How does a protein grip a surface where greasy side chains sit among charged ones? On this cupin 2 conserved barrel domain protein from Paraburkholderia atlantica, strands display Phe, Met and Val, while nearby loops offer Arg, Glu and Pro. A binder must cover the nonpolar parts without leaving polar groups short of partners.

Target sequence: MSNLTHDARATVIKVRPEREMATMQRLPYFVGISARTAGTTSLSMYMVVVPPGGHAEPHYHADYETAIYMLEGRIETRYGPGLRESVITGPGDFLFIPPGVPHQPFNLDANAAARAIVARNQANEHERVVPYDPSVDA

Starting binder, a nanobody of 118 residues: QVQLQESGGGLVQPGGSLRLSCAASGSTSSIFIVGWYRQVPGKERELVATIPSGGVTYFADSARGRFTISRGNAKNTVYLQMNNLKPEDTAVYYCWSLSYTRGITQTWGQGTQVTVSS

Modelled complex:
Amino acid sequence: MSNLTHDARATVIKVRPEREMATMQRLPYFVGISARTAGTTSLSMYMVVVPPGGHAEPHYHADYETAIYMLEGRIETRYGPGLRESVITGPGDFLFIPPGVPHQPFNLDANAAARAIVARNQANEHERVVPYDPSVDA
Amino acid sequence: QVQLQESGGGLVQPGGSLRLSCAASGSTSSIFIVGWYRQVPGKERELVATIPSGGVTYFADSARGRFTISRGNAKNTVYLQMNNLKPEDTAVYYCWSLSYTRGITQTWGQGTQVTVSS
Repeated sequence: MSNLTHDARATVIKVRPEREMATMQRLPYFVGISARTAGTTSLSMYMVVVPPGGHAEPHYHADYETAIYMLEGRIETRYGPGLRESVITGPGDFLFIPPGVPHQPFNLDANAAARAIVARNQANEHERVVPYDPSVDA
Repeated sequence: QVQLQESGGGLVQPGGSLRLSCAASGSTSSIFIVGWYRQVPGKERELVATIPSGGVTYFADSARGRFTISRGNAKNTVYLQMNNLKPEDTAVYYCWSLSYTRGITQTWGQGTQVTVSS
């Protein structure tokens, strides 16, 4: 099938977010690129901030891929059934999380926030999360 | 630039209550989250509660059900109401914030002592 119709109004767009948006995971994030901010059809990109010693709730994303680039700090991501696996990422690291994989990020630094860029193959800026109870796979 | 000033700490008996205040000054419109941390000597700083400007409050397990976090009507003050205090709540309590301007800037207050003892 043909690609998107070329829109004469389409152009290069710079976005500088000015306000944060809280996620269902209780972490602040700043929407950069989305259907709302840039007219995307296939992707979104935002910066997430994890407070010192903070964490998200356990969750997964049913139908999209997540790519993460660490800007600052260190994050332990626990993942997989029962959240029994983990990986630590720091500045310069990339992390890929497939759809359907449960995960939970933890900021390992009790004194400094961590920051990451998150990109997804979903244009909607409102993150769709499915809560995950790790005890169901114990 | 943001400055944070805590107040409301003190000595209290077990089962008592205290209300901590965090007054923010400076570029306060850039603040997007405020929180309270505490630190017992010899241990790492511990998150107690956060209140984002546009979201839902968060509480650590140790605080859930006993503490509440709120904003004052003037918007530049955040309160931590601590009820049913226990000796293990003894710590220095720090106000903390993140601001977004050209980047993310973290600010810590200087701390206020809370002592719970019989």

All structures and binding effects here are computed estimates that only experiments could confirm. Numbering is sequential along each chain, and residues belong to the nanobody unless assigned to the target. Each round alters the template, the best design so far.

## Round 1: Mostly CDR3

Problem. Ile104 rests against the target's Phe30, Met47, Val49 and Arg115, and the Thr101 backbone hydrogen-bonds to target Arg16. Val56 and Gly103 make no steady contact. What follows from Val56→Ile, Thr101→Ala, Gly103→Ala and Ile104→Met?

Solution. The set is expected to reduce affinity, so the template stays. No reliable pose emerges, but flexible methionine may fill the nonpolar patch less snugly than branched isoleucine.

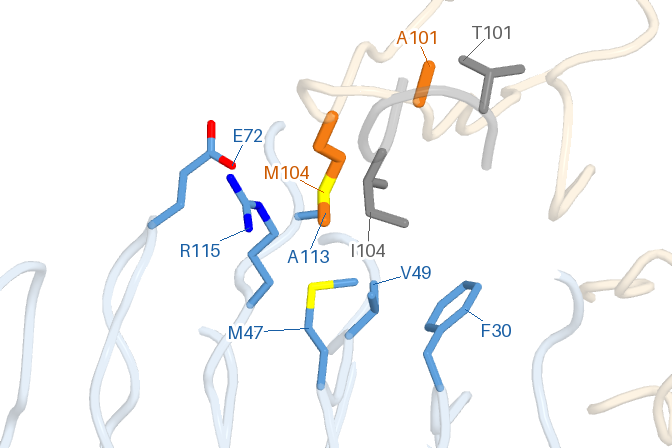
Ile104→Met and Thr101→Ala near target Phe30, Met47 and Val49, with old side chains gray, new ones orange and target residues blue. Throughout, dashed lines are the polar contacts of just the one model drawn; some don't hold up in repeat predictions, and the text doesn't count them.

## Round 2: Three phenylalanines

Problem. Ile33 touches target Pro28, Ser53 hydrogen-bonds to target Glu20, and Leu98 meets target Ala113. How do Ile33→Gly, Ser53→Phe, Leu98→Phe and Gly103→Phe fare?

Solution. The variant is far inferior by the score, and its placement is uncertain. Three new rings may crowd the interface, while glycine offers the target's proline no side chain.

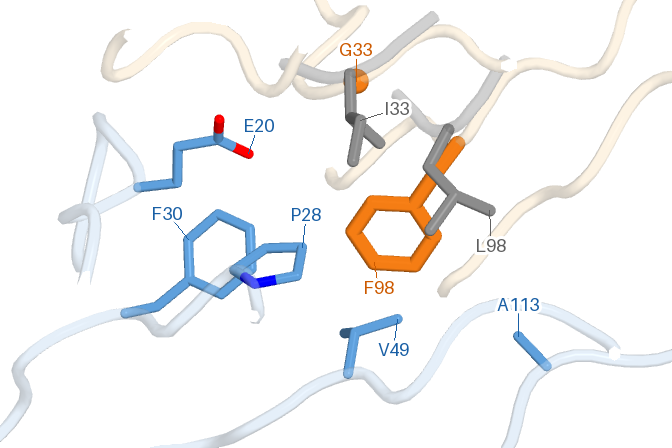
Leu98→Phe and Ile33→Gly with target Pro28, Val49 and Ala113.

## Round 3: Positions 100 and 104

Problem. Tyr100 lies against the target's Pro17, Phe30 and Met47, sharing the last two with Ile104. What do Tyr100→Phe and Ile104→His do?

Solution. They are expected to reduce affinity sharply. The model finds no dependable pose; polar histidine plausibly suits the greasy strand surface poorly.

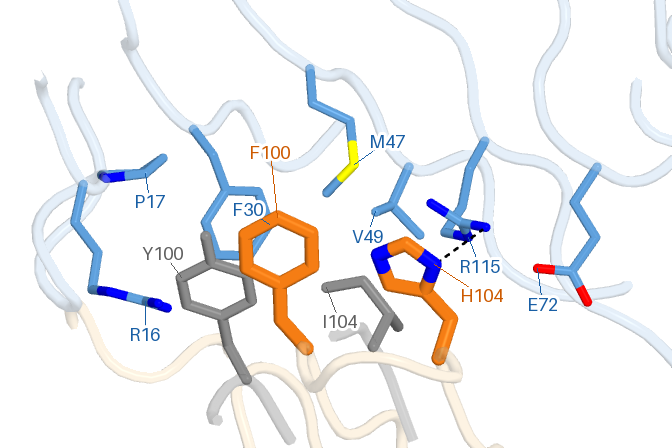
Ile104→His and Tyr100→Phe with target Pro17, Phe30, Met47 and Val49.

## Round 4: Across the loops

Problem. Tyr58 leans on target Arg26 and hydrogen-bonds to target His55. What if Tyr58→Trp joins Ile33→Gln, Ser53→Val and Leu98→Thr, whose old side chains meet target Pro28, Glu20 and Ala113, respectively?

Solution. By the score, the result is far inferior. With four contacting residues altered and no trustworthy pose, the cause cannot be singled out.

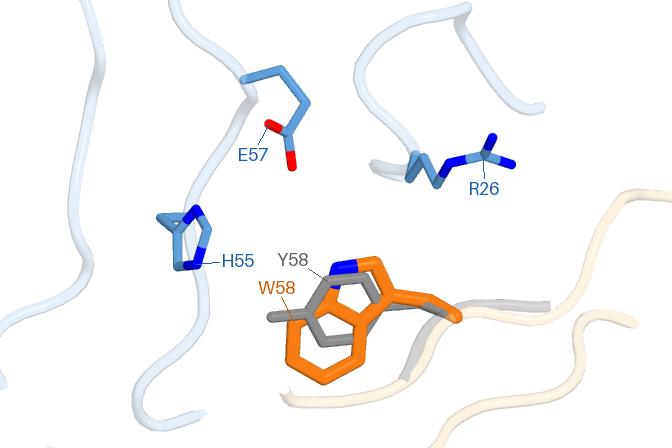
Tyr58→Trp, laid onto the template's pose, with target Arg26, His55 and Glu57.

## Round 5: Two branched side chains

Problem. The Gly54 backbone hydrogen-bonds to target Glu20, and Gln106 to the backbone of target Asn111 and Ala113. How do Gly54→Val and Gln106→Ile affect binding?

Solution. The pair is expected to reduce affinity greatly, and no clear pose is found. Isoleucine cannot reproduce glutamine's side-chain hydrogen bonds, and valine may strain a loop shaped around glycine.

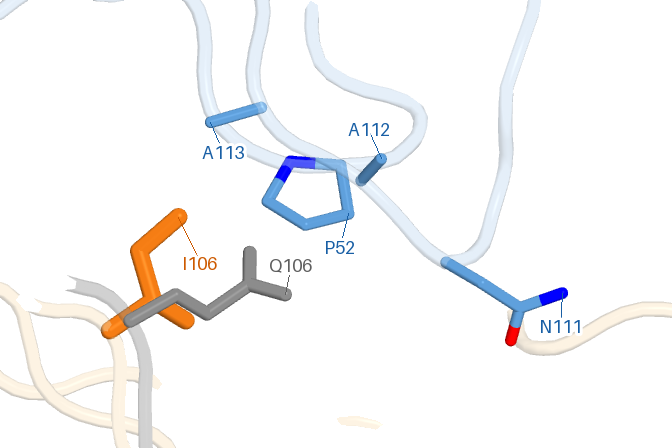
Gln106→Ile with target Asn111, Ala112 and Ala113.

## Round 6: Three aromatic positions

Problem. Phe32 nestles against the target's Glu20, Pro28 and Phe30, while Tyr58 and Tyr100 touch target Arg26 and Phe30, respectively. What comes of Phe32→Met, Val56→Ser, Tyr58→Trp and Tyr100→Phe?

Solution. This combination is far inferior by the score. Its pose is unresolved, though losing the flat ring at 32 could loosen packing against the target's rings.

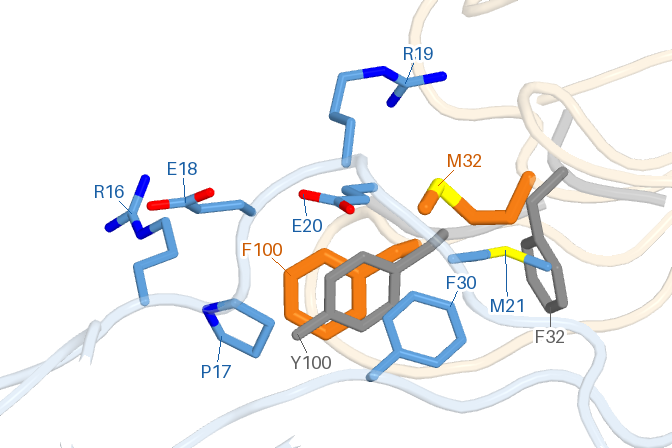
Phe32→Met and Tyr100→Phe with target Pro17, Glu20 and Phe30.

## Round 7: Shape and charge

Problem. Phe32, Tyr58 and Leu98 contact target Phe30, Arg26 and Ala113, respectively, and Gly103 has no steady partner. What happens with Phe32→Leu, Tyr58→Trp, Leu98→Pro and Gly103→Arg?

Solution. They are expected to reduce affinity substantially. No convincing pose remains. Proline may distort CDR3, and arginine adds positive charge to a loop already facing target Arg16 and Arg115.

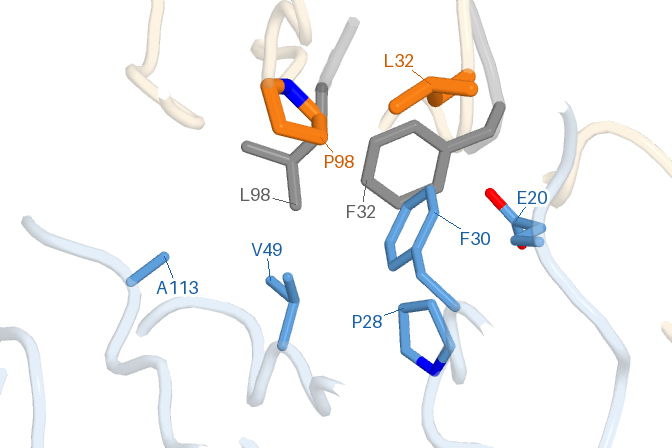
Phe32→Leu and Leu98→Pro with target Pro28, Phe30 and Ala113.

## Round 8: Positions 55 and 106

Problem. Gly55 only grazes target Ala22, whereas Gln106 hydrogen-bonds to the target's backbone. Do Gly55→Asp and Gln106→Met help or hurt?

Solution. The score marks them as far inferior, and the complex is poorly defined. Methionine lacks glutamine's amide, as isoleucine did, and aspartate might repel target Glu20.

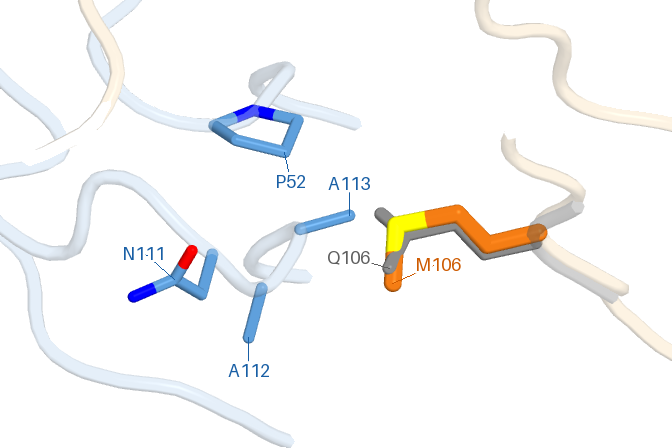
Gln106→Met with target Asn111, Ala112 and Ala113.

## Round 9: Positions 57 and 104

Problem. Thr57 has no steady contact, while Ile104 covers the target's strand patch. What is the effect of Thr57→Ser and Ile104→Pro?

Solution. Together they are expected to reduce affinity markedly, with no credible pose. Proline is the likelier cause, since it reaches less far and constrains the backbone.

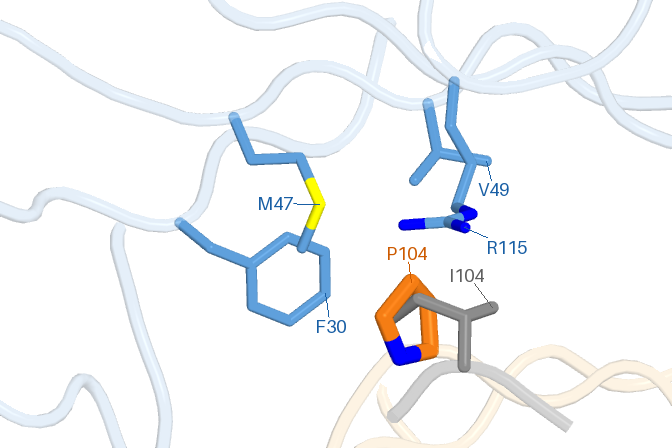
Ile104→Pro with target Phe30, Met47, Val49 and Arg115.

## Round 10: Moving a hydroxyl

Problem. Val56 has no lasting partner, and Tyr100 touches target Pro17, Phe30 and Met47. How do Val56→Ser and Tyr100→Phe perform without the other changes of round 6?

Solution. The variant is inferior by the score, though less so than in round 6, suggesting that Phe32→Met, Tyr58→Trp or both added harm there. The pose is again uncertain, so a role for the Tyr100 hydroxyl remains a guess.

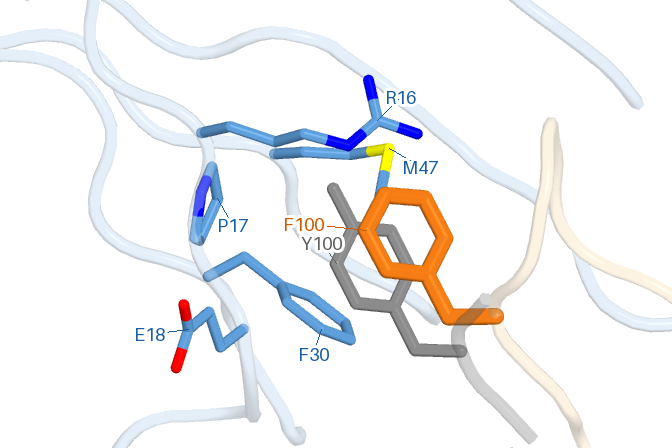
Tyr100→Phe with target Arg16, Pro17, Phe30 and Met47.

## Round 11: Positions 53 and 104

Problem. Ser53 bonds to target Glu20 through both backbone and side chain, and Ile104 sits on the target's strands. Where do Ser53→Gly and Ile104→Asn lead?

Solution. They are expected to reduce affinity considerably. No firm pose is available, but trading a hydroxyl and a nonpolar anchor for glycine and an amide could weaken both contact regions.

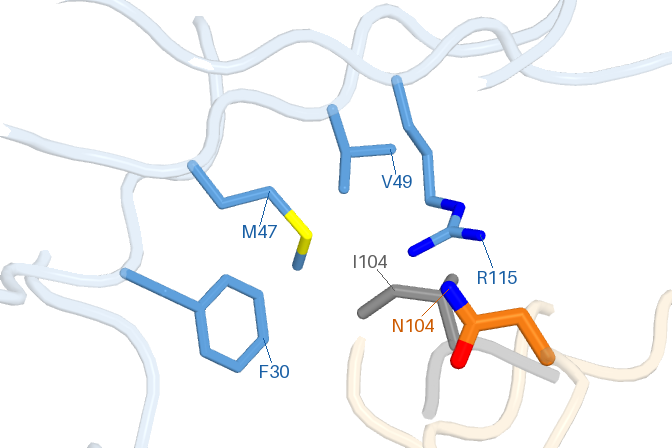
Ile104→Asn with target Phe30, Met47, Val49 and Arg115.

## Round 12: Within CDR2

Problem. Ser53 hydrogen-bonds to target Glu20, while Phe59 makes no steady contact. What do Ser53→Asn and Phe59→Tyr bring?

Solution. This pair is expected to enhance affinity and becomes the template. Asn53 only brushes target Glu20, and Tyr59 has no steady partner, so the contacts do not explain the gain.

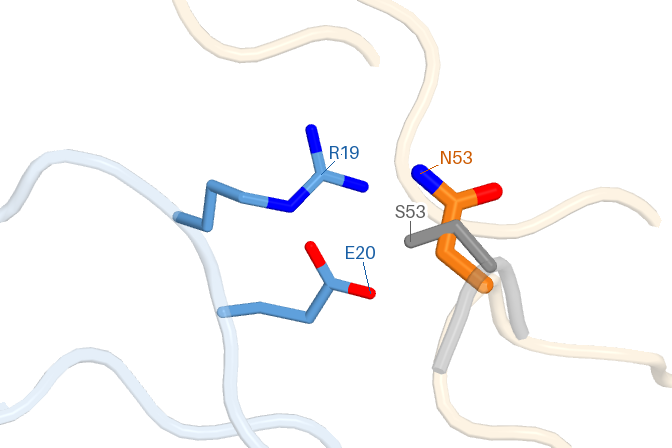
Ser53→Asn with target Arg19 and Glu20.

## Round 13: Backbone freedom

Problem. In this template's model, the Gly54 backbone bonds to target Glu20, and Leu98 touches target Ala113. What results from Gly54→Ser and Leu98→Pro?

Solution. The variant is far inferior by the score and is dropped. Ser54 meets target Ala22 instead, and Pro98 loses contact. Phe32 and Tyr100 gain packing on target Val49 and Met47, but Glu44 leaves target Ala110 and Gln106 loses its bond to target Asn111. Both changes restrict the backbone, which may shift the loops.

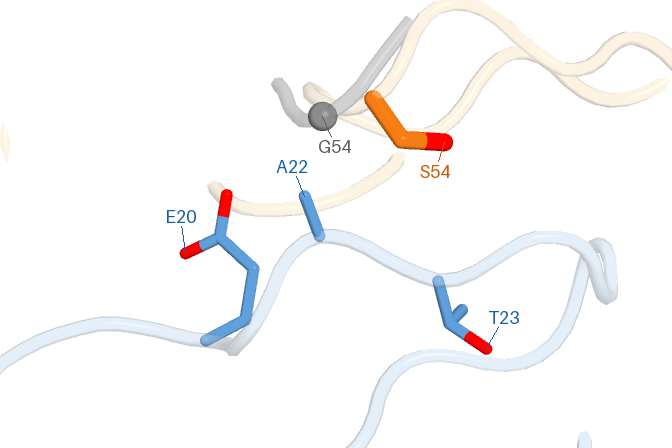
Gly54→Ser with target Glu20, Ala22 and Thr23.

## Round 14: Charge in CDR3

Problem. Arg102 now sits near the like-charged target Arg16. Leu98 and Tyr100 touch target Ala113 and Phe30, and the nanobody's Pro52 has no steady contact. How do Pro52→Thr, Leu98→Arg, Tyr100→Ile and Arg102→Trp fare?

Solution. They are expected to reduce affinity severely, and the pose is unreliable. Any relief of repulsion may be outweighed by losing the Tyr100 ring and placing a charge at 98.

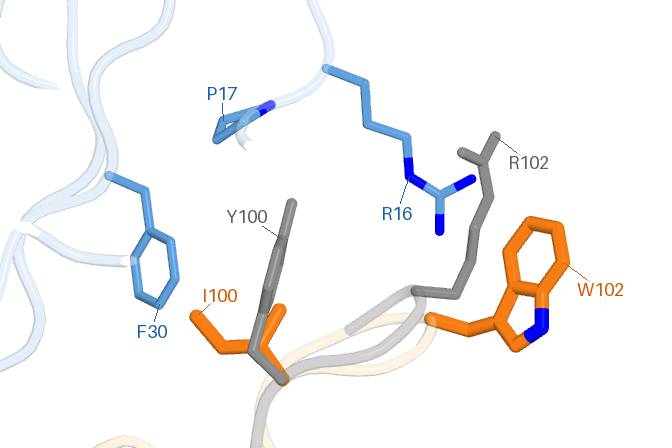
Tyr100→Ile and Arg102→Trp, laid onto the template's pose, with target Arg16, Pro17 and Phe30.

## Round 15: Rearranging prolines

Problem. Thr57 skims target Arg26, and Tyr58 contacts target Arg26 and His55. The nanobody's Val34 and Pro52 have no steady partners. What follows from Val34→Glu, Pro52→Thr, Thr57→Pro and Tyr58→Pro?

Solution. The design is superior by the score, and all four changes carry forward. The Pro57 backbone hydrogen-bonds to target Arg26, and Pro58 packs against that arginine, giving up the bond to target His55. Thr52 lightly touches target Glu20 and Ala22, Glu34 has no steady contact, and Phe32 gains target Val49. The prolines may hold CDR2 in a fitting shape, though no change is tested alone.

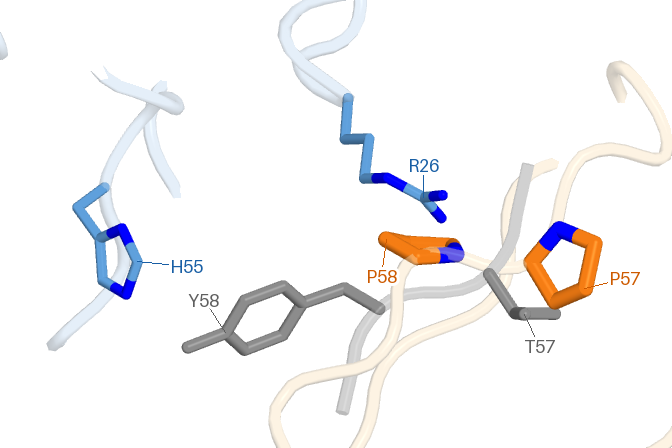
Tyr58→Pro and Thr57→Pro with target Arg26 and His55.

## Round 16: Positions 33 and 53

Problem. Ile33 rests on target Pro28, and the Asn53 backbone now bonds to target Glu20. What do Ile33→Val and Asn53→Ala do?

Solution. The pair is expected to reduce affinity, leaving the template unchanged. Ala53 keeps the backbone bond, but Val33 scarcely reaches target Pro28. Thinner packing is a plausible cause, although the lost amide may also matter.

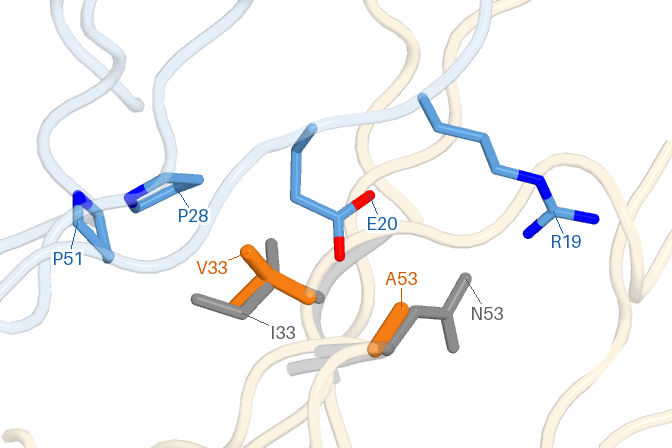
Asn53→Ala and Ile33→Val with target Glu20, Pro28 and Pro51.

## Round 17: Two alanines

Problem. Val56 has no steady contact, and Leu98 touches target Ala113. How do Val56→Ala and Leu98→Ala fare?

Solution. They are expected to enhance affinity, and both are kept. Ala56 grazes target Arg26, Ala98 has no steady contact, and Gln106 loses its bond to target Asn111. However, Ile33 gains target Pro51, and Asn53 packs against target Glu20 and hydrogen-bonds to it. Less bulk may let these neighbors settle closer.

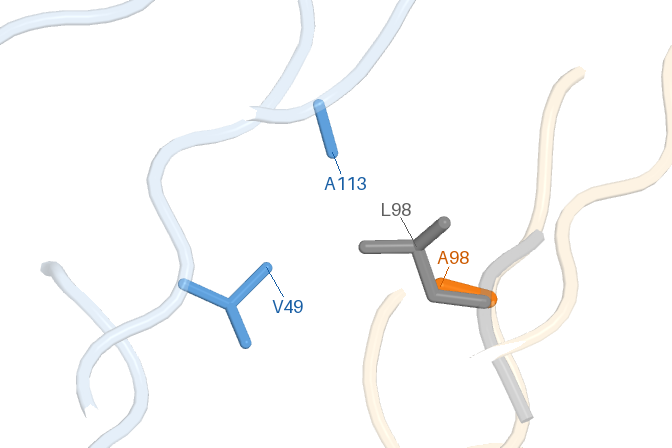
Leu98→Ala with target Val49 and Ala113.

## What the predictions favor

The best design combines the changes of rounds 12, 15 and 17. It is far superior to the start by the score, with a moderately confident predicted interface.

Its sequence: QVQLQESGGGLVQPGGSLRLSCAASGSTSSIFIEGWYRQVPGKERELVATITNGGAPPYADSARGRFTISRGNAKNTVYLQMNNLKPEDTAVYYCWSASYTRGITQTWGQGTQVTVSS

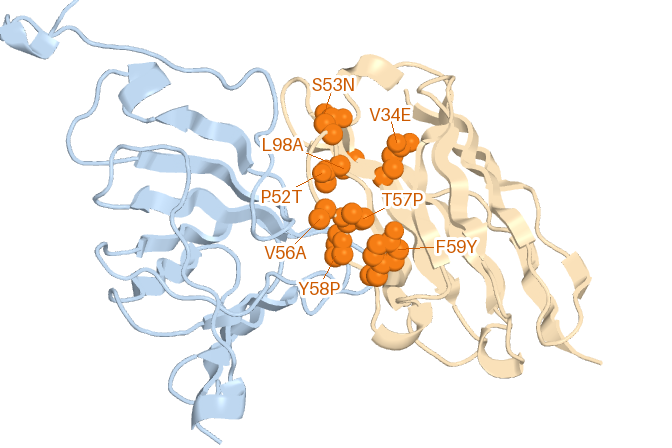
The whole final complex, with the target pale blue, the binder pale orange and side chains that differ from the start as orange spheres.

The predictions favor nonpolar cover for the target's Phe30, Met47 and Val49, supplied by aromatic Phe32 and Tyr100 and branched Ile104. Ile33 spans target Pro28 and Pro51, while Tyr37, Trp96 and Trp108 gather around target Pro52.

Elsewhere they favor hydrogen bonding from Asn53 to target Glu20 and from Gln106 to the backbone of target Ala113. Prolines at 57 and 58 appear to suit target Arg26, and alanine serves at 56 and 98.

They disfavor designs that replace Phe32, Tyr100, Ile104 or Gly54, shorten Ile33, make position 106 nonpolar, or put proline or a bulkier residue at 98. Because every change came with others, these preferences remain inferences.